Changes to a nanobody against an Oxalobacter DUF3168 protein

The target was a DUF3168 domain-containing protein from Oxalobacter.

Target sequence: MSLQSEFETLVGASCDNRVYPNVAPAEAEKPYLTYFRASSVPATLDMDSEEVIQLFNTVLQVDACAATYTEAVNLAHDVRMKLREWERQNKVRQEKDLYEVETGLHHVVCEISVWHP

Starting nanobody, numbered sequentially along the chain: QVQLVETGGGLVQPGGSLRLSCAASGFTDPYSPRGWARQVPGKGLEWVSYILYKGGAYYQDSVKGRFTISRDNAKSTVYLQMNSLKPEDTAVYYCATIEYDWDTNTVIASWGQGTQVTVSS

Computed backbone of the complex, before any changes:
Amino acid sequence: MSLQSEFETLVGASCDNRVYPNVAPAEAEKPYLTYFRASSVPATLDMDSEEVIQLFNTVLQVDACAATYTEAVNLAHDVRMKLREWERQNKVRQEKDLYEVETGLHHVVCEISVWHP
Amino acid sequence: QVQLVETGGGLVQPGGSLRLSCAASGFTDPYSPRGWARQVPGKGLEWVSYILYKGGAYYQDSVKGRFTISRDNAKSTVYLQMNSLKPEDTAVYYCATIEYDWDTNTVIASWGQGTQVTVSS
């Protein structure tokens, strides 16, 4: 199972499985989650070695998107609760609030660092 | 600055066992992945095993089933139990703590000084 599929399965119950990679469908029912891989960096033994130890740190950006600020905050909270129970070691690095004028949506944006093989 | 101290190396006959320990002190992220690499004579540095704080342990194919990594997070210590040792396991073994550096978006390892393991008749 890919890291992306694991993440979608983990957080699906928080928003009736409305979890979309990159972009939500135009008609998507709110609230929903979008996410993307902001980076994925392999571990190496040293700066001069090309040997990779098959350990990655992947940063996922996750947007909790909703018609109201309170709904977005609550969805982001539920995501954080799910992350605490995830079998993958992870840490929420940062959260921030955005408002998207064109869609009228509130976003709570989380950056999540995940260690995985 | 983190400091890593390996102990437990020595001379052992083929088929024998050793247990390596690596204690960390100083500033370190207690949730960082920990691991072991080795410097085999005449070869470069190669990884042996790593263990995540959460998510299990992983091994190079040549040591699977013979070596077991574990960690005691209360003591900031990682262990490598090495069983069924072979002459080709002869190396200096280094422990590491592995961290993601948000400033550079890289993975950075801090290494100990190493402990010699010699497997010979």

All structures and binding effects here were predicted by computation, and none is an experimental finding.

The first candidate carried L52→F + W102→Y. L52 in CDR2 lay against target L55 and W115, and W102 in CDR3 against target V59, R93 and S113. As a result of the pair, predicted affinity was gained, and this candidate became the reference. F52 extended its reach to target H116 and P117, while Y102 kept only R93. The larger ring at 52 probably covered more nonpolar surface, although neither change was tried alone.

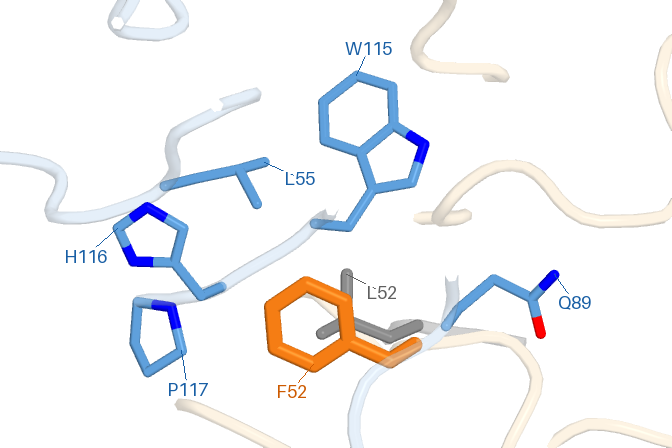
L52→F near target L55, W115, H116 and P117, with the old side chain gray, the new one orange and target residues blue. Only one of the repeated predictions is pictured each time, with dashes for its possible hydrogen bonds; only those that persist from model to model count as bonds in the text.

Next came Y53→F + Y58→W + Y100→W + N105→W. In CDR2, Y53 touched target Q89 and Y58 target P117. In CDR3, Y100 rested on target V41, N57 and W115, and N105 grazed V41. Modelled in complex, the variant seemed a much weaker binder. W100 and W105 both reached target V59, but F53 drew back from Q89 and W58 left P117. Added bulk in CDR3 may have disturbed the fit of CDR2.

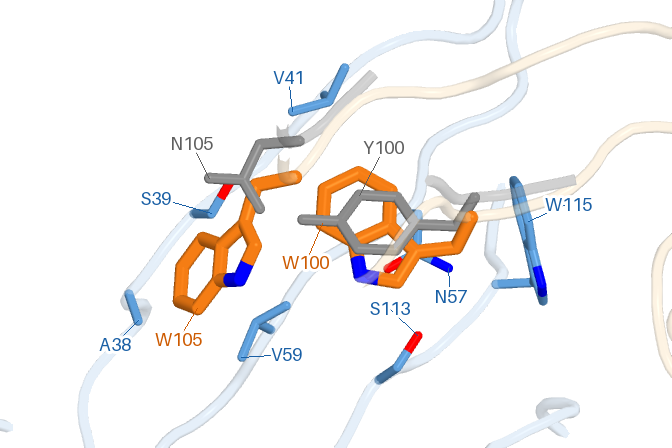
Y100→W and N105→W near target A38, S39, V41, N57, V59 and W115.

Y31→F + Y50→N + Y58→H + Y102→W followed. Y31 in CDR1 touched target Q89, and Y50 in CDR2 covered target I53 and L55 while hydrogen-bonding to the Q54 backbone. Y58 and Y102 met target P117 and R93. The variant lost a great deal of predicted affinity. It could not be placed reliably on the target, so no contacts were available to explain the loss.

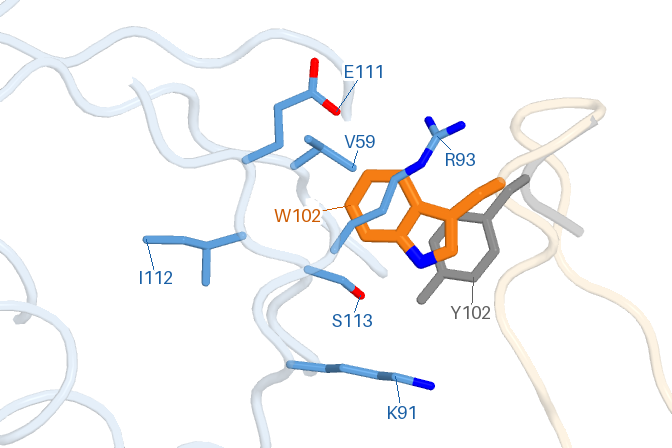
Y102→W near target V59, R93, E111 and S113.

Y50→I + K54→T + Y102→V replaced the tyrosines on target I53 and L55 and on R93, along with a CDR2 lysine that touched target E87 and hydrogen-bonded to the W86 backbone. Set against the reference, its predicted binding was far inferior. V102 still met R93, but I50 kept only L55 and T54 hardly reached the target. Both shorter CDR2 side chains gave up bonds to the target backbone, a plausible cost.

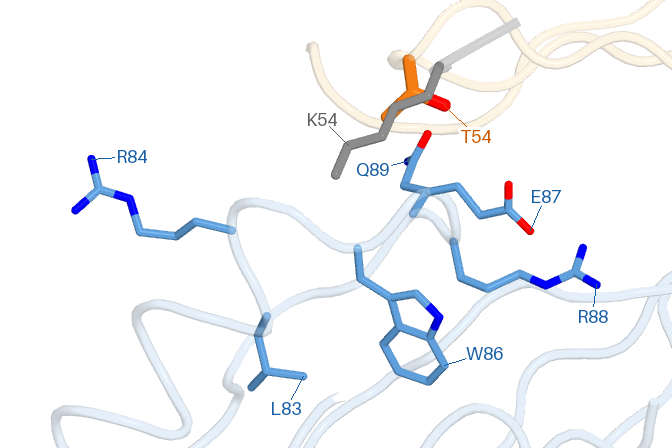
K54→T near target W86, E87 and Q89.

Y50→W + Y53→W + K54→Q + Y100→H changed the CDR2 residues at target Q54, Q89 and W86, and the CDR3 ring on V41, N57 and W115. The set was predicted to reduce affinity sharply. H100 hydrogen-bonded to target N57 and W53 bonded to Q89 through its backbone, but H100 left V41, and the bonds to Q54 and W86 disappeared. The new polar contacts apparently could not replace those lost.

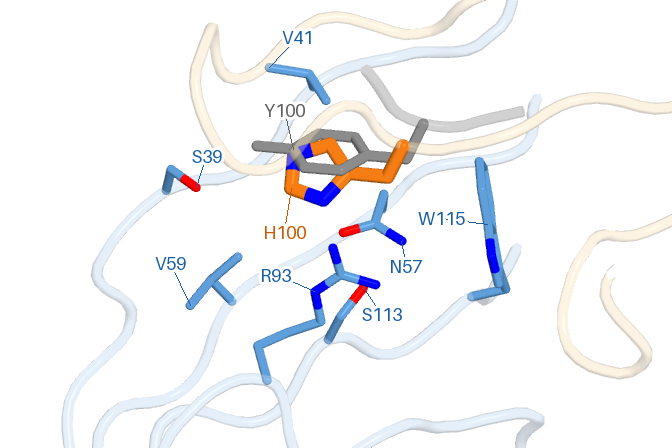
Y100→H near target V41, N57 and W115.

In Y31→E + Y100→F + T106→K + A109→I, the old tyrosines touched target Q89 and the V41, N57 and W115 patch. Also in CDR3, T106 skimmed target V41 and A109 had no lasting contact. The prediction was an improvement, and this became the reference. E31 hydrogen-bonded to Q89, F100 added target V59, and binder D29 formed a salt bridge with target K91. K106 and I109 made little or no contact. A ring without a hydroxyl may have suited the valine-lined patch, though the credit could not be divided.

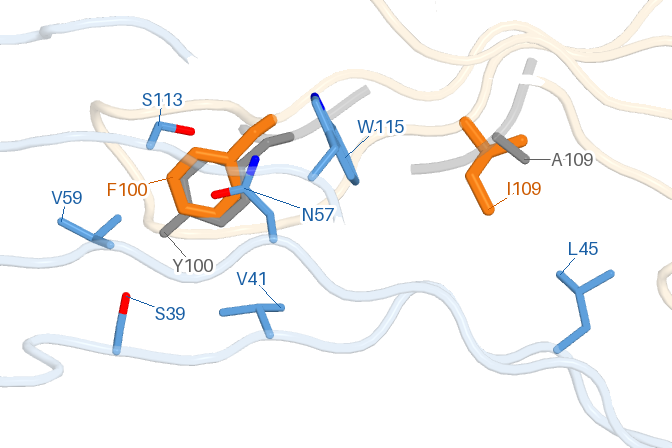
Y100→F and A109→I near target V41, L45, N57, V59 and W115.

The next candidate was F52→H + Y53→W + I98→F + E99→S. F52 spanned target L55 and W115 through P117, and Y53 met Q89. In CDR3, I98 lay on target L55 and W115, which E99 only brushed. With these changes, much predicted affinity was lost. F98 added target A43 and W53 stayed on Q89, but H52 held only W115 and the D29 salt bridge went. The smaller, more polar ring at 52 probably suited that surface poorly.

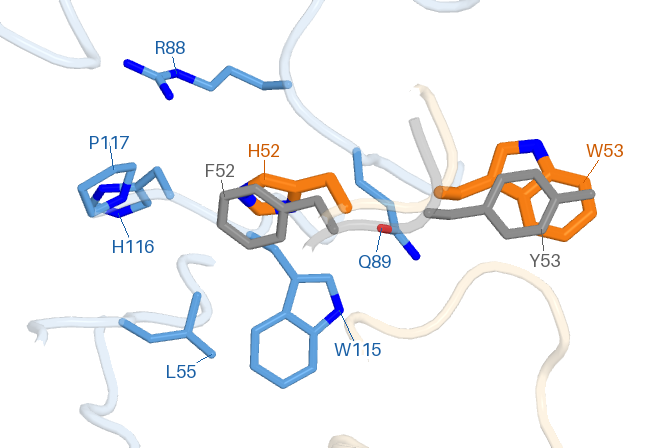
F52→H and Y53→W near target L55, Q89, W115, H116 and P117.

F52→L + F100→Y restored the starting residues at two rings that both touched target W115. The modelled variant appeared to be a weaker binder. L52 met target Q89 and W115 but lost L55, H116 and P117, while Y100 lost V59. Reduced nonpolar coverage was the likely reason.

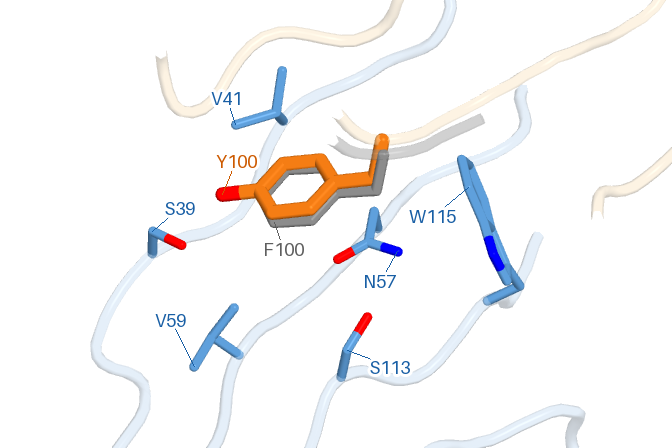
F100→Y near target V41, N57, V59 and W115.

Y50→A + F52→Y + E99→M altered the ring along target I53 to L55, the ring reaching H116 and P117, and a residue at the edge of W115. Predicted affinity fell steeply. A50 scarcely met L55 and could not bond to Q54, Y52 traded H116 and P117 for Q89, and M99 stayed peripheral. Removing the ring at 50 probably left a gap against the target loop.

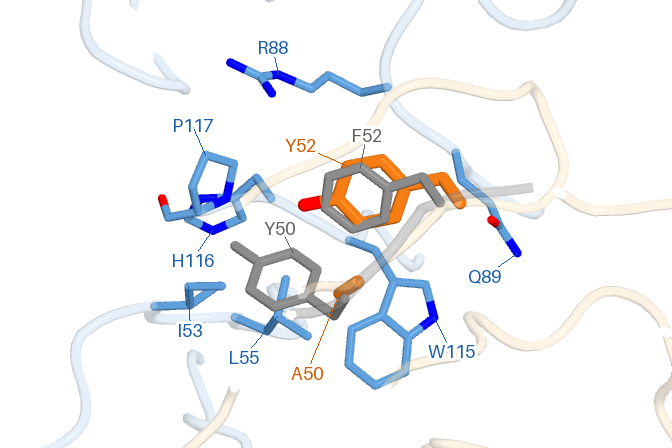
F52→Y and Y50→A near target I53, L55, Q89, W115, H116 and P117.

Then came Y53→I + K54→S + Y102→V + I109→L. Y53 touched target Q89, K54 bonded to the W86 backbone, Y102 lay on R93 and hydrogen-bonded to E111, and I109 grazed target L45. Against the reference, computed binding was inferior. I53 and V102 kept their partners Q89 and R93 and added backbone bonds, and L109 remained marginal. The bonds to W86 and E111 were gone, however, perhaps because serine and valine fell short.

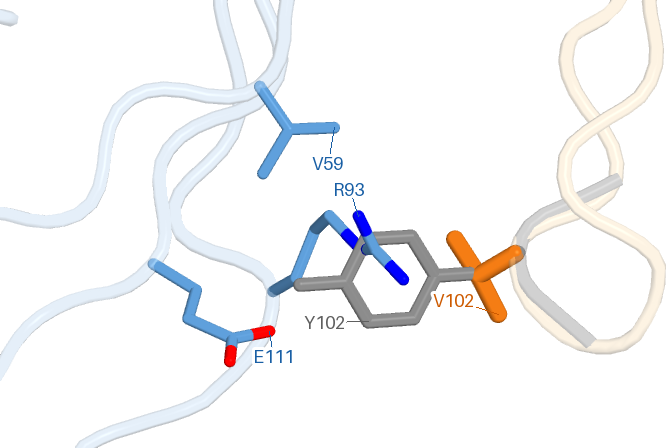
Y102→V near target V59, R93 and E111.

E31→Y + F52→L + F100→Y + Y102→W undid earlier changes at target Q89, around W115 and at R93 and E111. It was predicted to reduce affinity. W102 spread over target V59, R93, E111 and S113, but Y31 lost the bond to Q89, L52 hardly met the target and Y100 left V41. Broader coverage at 102 apparently did not compensate.

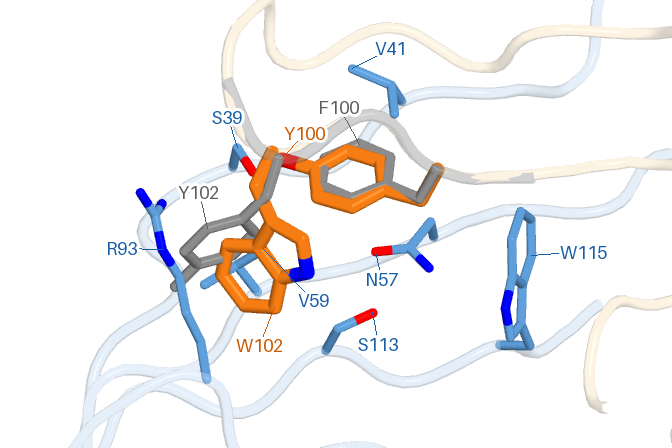
F100→Y and Y102→W near target V41, V59, R93, S113 and W115.

T28→S + Y58→E paired a CDR1 residue that had no stable contact with the tyrosine on target P117. In the prediction this was a neutral change, and the reference stayed. S28 remained off the target and E58 still touched P117, suggesting that this contact did not require a ring.

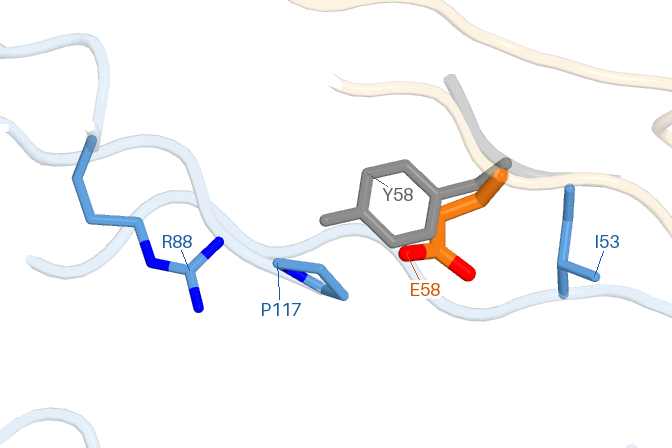
Y58→E near target I53, R88 and P117.

Of the residues in S32→P + P33→V + G56→A, only P33 in CDR1 held a contact, with target L55 and W115. Predicted affinity was neither gained nor lost, and the changes were not kept. V33 retained only W115, and P32 and A56 stayed clear. New backbone bonds to target Q89 and R93 may have balanced the loss of the D29 salt bridge.

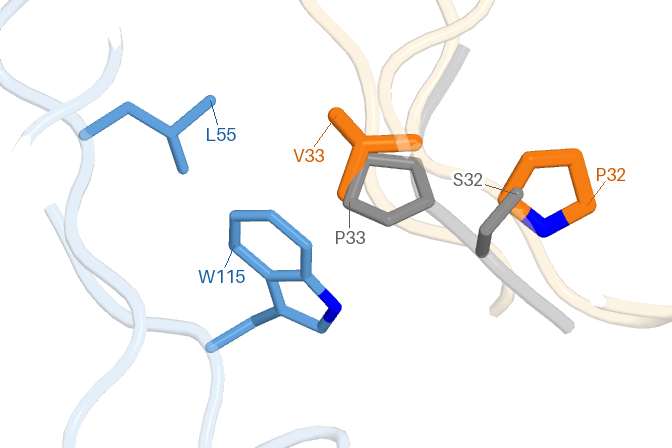
P33→V and S32→P near target L55 and W115.

Y53→F + F100→Y + Y102→R changed the rings on target Q89, on the V41 and V59 patch, and on R93 and E111. In the modelled complex it seemed no different as a binder, so the reference stood. F53 and Y100 kept their partners, while R102 touched R93, hydrogen-bonded to target Q94 and formed a salt bridge with E111. Either tyrosine at 100 cost little here, or the arginine made up for it.

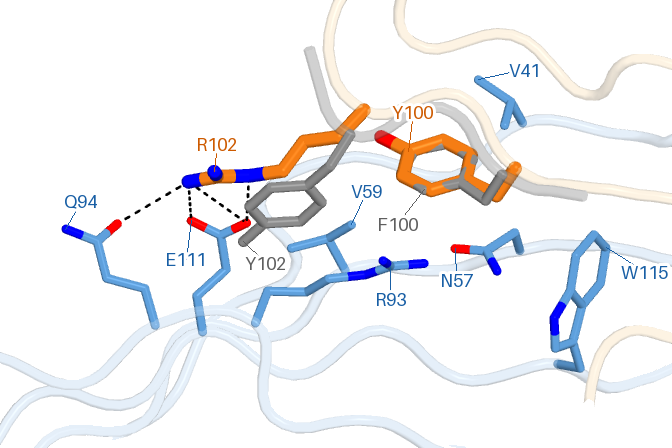
F100→Y and Y102→R near target V41, V59, R93, Q94 and E111.

P33→V + Y58→E + T104→S combined changes at target L55 and W115 and at P117 with one at a CDR3 residue away from the target. The variant gained predicted affinity and became the reference. V33 touched W115, E58 touched P117 and S104 made no lasting contact. F100 added target S113, and the E31 and Y53 backbones bonded to Q89, though the D29 salt bridge and the F52 contact with P117 went. V33 and E58 had each appeared in neutral candidates, so the contacts did not identify a single cause.

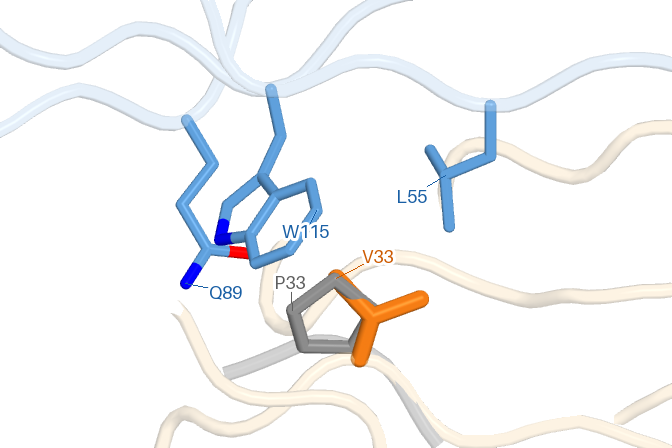
P33→V near target L55, Q89 and W115.

F100→L + N105→V replaced the ring spanning target V41, N57, V59, S113 and W115, and an asparagine that now hydrogen-bonded to target S39. Its predicted binding was far inferior to that of the reference. L100 kept only N57 and W115, V105 could not make the S39 bond, and binder Y102 lost target V59 and E111. Leucine was probably too small for this broad strand surface, although the lost bonds may also have mattered.

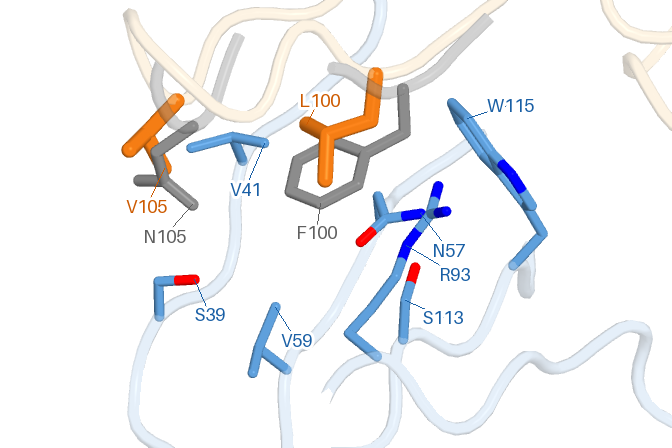
F100→L and N105→V near target S39, V41, N57, V59, S113 and W115.

I98→K + Y102→F + V107→H lay wholly in CDR3. I98 touched target L55 and W115, Y102 bonded to E111, and V107 rested on V41, A43 and W115. The set was predicted to reduce affinity greatly, and no dependable binding arrangement emerged. Charged or polar groups beside W115 may have been costly to bury, but there were no contacts to confirm this.

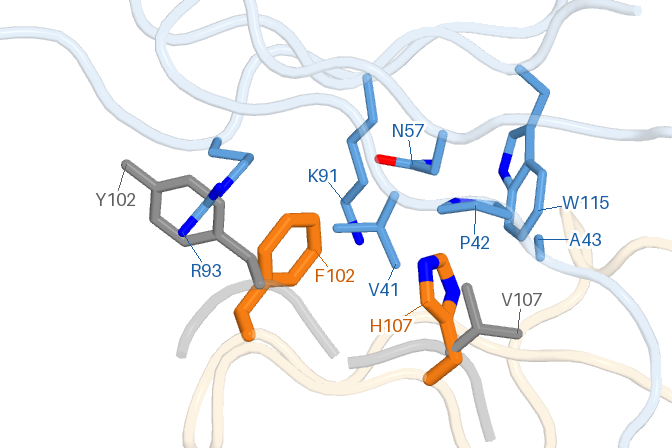
V107→H and Y102→F near target V41, A43, R93 and W115.

E31→N + F52→L + F100→Y changed a residue bonded through its backbone to target Q89 and both phenylalanines on W115. The computed result was a large setback. N31 kept the backbone bond, but L52 touched only Q89, and Y100 lost target V41 and S113. As before, this pairing at 52 and 100 covered less of the target, which probably explained the decline.

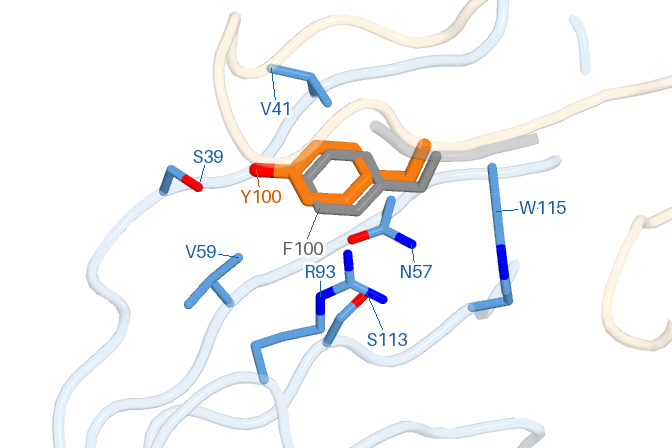
F100→Y near target V41, N57, V59, S113 and W115.

V33→P + E58→Y + F100→Y + Y102→E altered residues on target W115, P117, the strand patch including S113, and R93 and E111. As a result, predicted affinity was lost. P33 regained target L55, Y58 kept P117 and E102 formed a salt bridge with R93. However, Y100 left S113, E102 left V59 and E111, and framework contacts with target A43 and L45 disappeared. The salt bridge seemingly did not offset these losses.

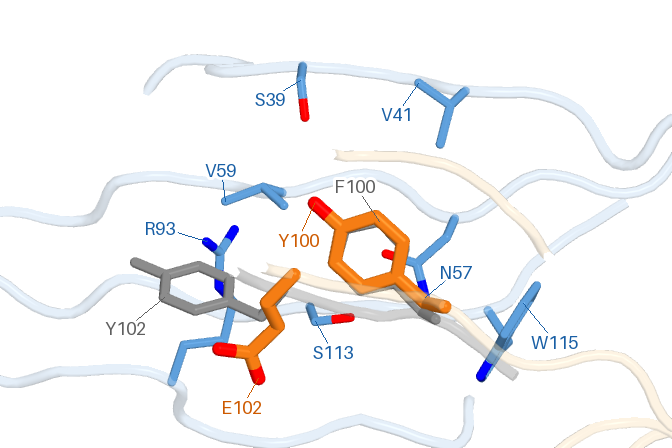
F100→Y and Y102→E near target V41, V59, R93, S113 and W115.

The best design overall was the reference established by P33→V + Y58→E + T104→S, which also carried Y31→E + L52→F + Y100→F + W102→Y + T106→K + A109→I. It was predicted to bind far better than the start, with a confidently modelled interface.

Final sequence: QVQLVETGGGLVQPGGSLRLSCAASGFTDPESVRGWARQVPGKGLEWVSYIFYKGGAEYQDSVKGRFTISRDNAKSTVYLQMNSLKPEDTAVYYCATIEFDYDSNKVIISWGQGTQVTVSS

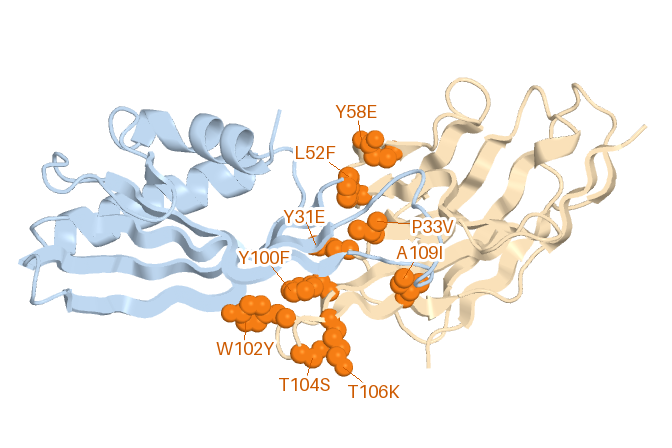
The final complex, with the target pale blue, the binder pale orange and the side chains that differ from the start as orange spheres.

The predictions favored nonpolar coverage of target W115 and its surroundings, supplied by binder V33, F52, I98, F100 and V107. Phenylalanine suited 52, facing target L55 and H116, and 100, facing V41, N57, V59 and S113, although tyrosine at 100 was tolerated once. Binder framework residues L45, W47 and W111 covered the target loop around L45 and I53.

Around that core, the models favored Y50 and K54 for their bonds to the target backbone at Q54 and W86, and a side chain at 102 able to touch R93 and bond to E111, such as tyrosine or arginine. Binder N105 supplied a bond to target S39, positions 31 and 53 met Q89 through their backbones, and 58 accepted tyrosine or glutamate. The predictions argued against replacing Y50 or K54, putting leucine or histidine at 52 or 100, and placing polar residues at 98 and 107. Because changes always came in groups, each of these preferences remained an inference.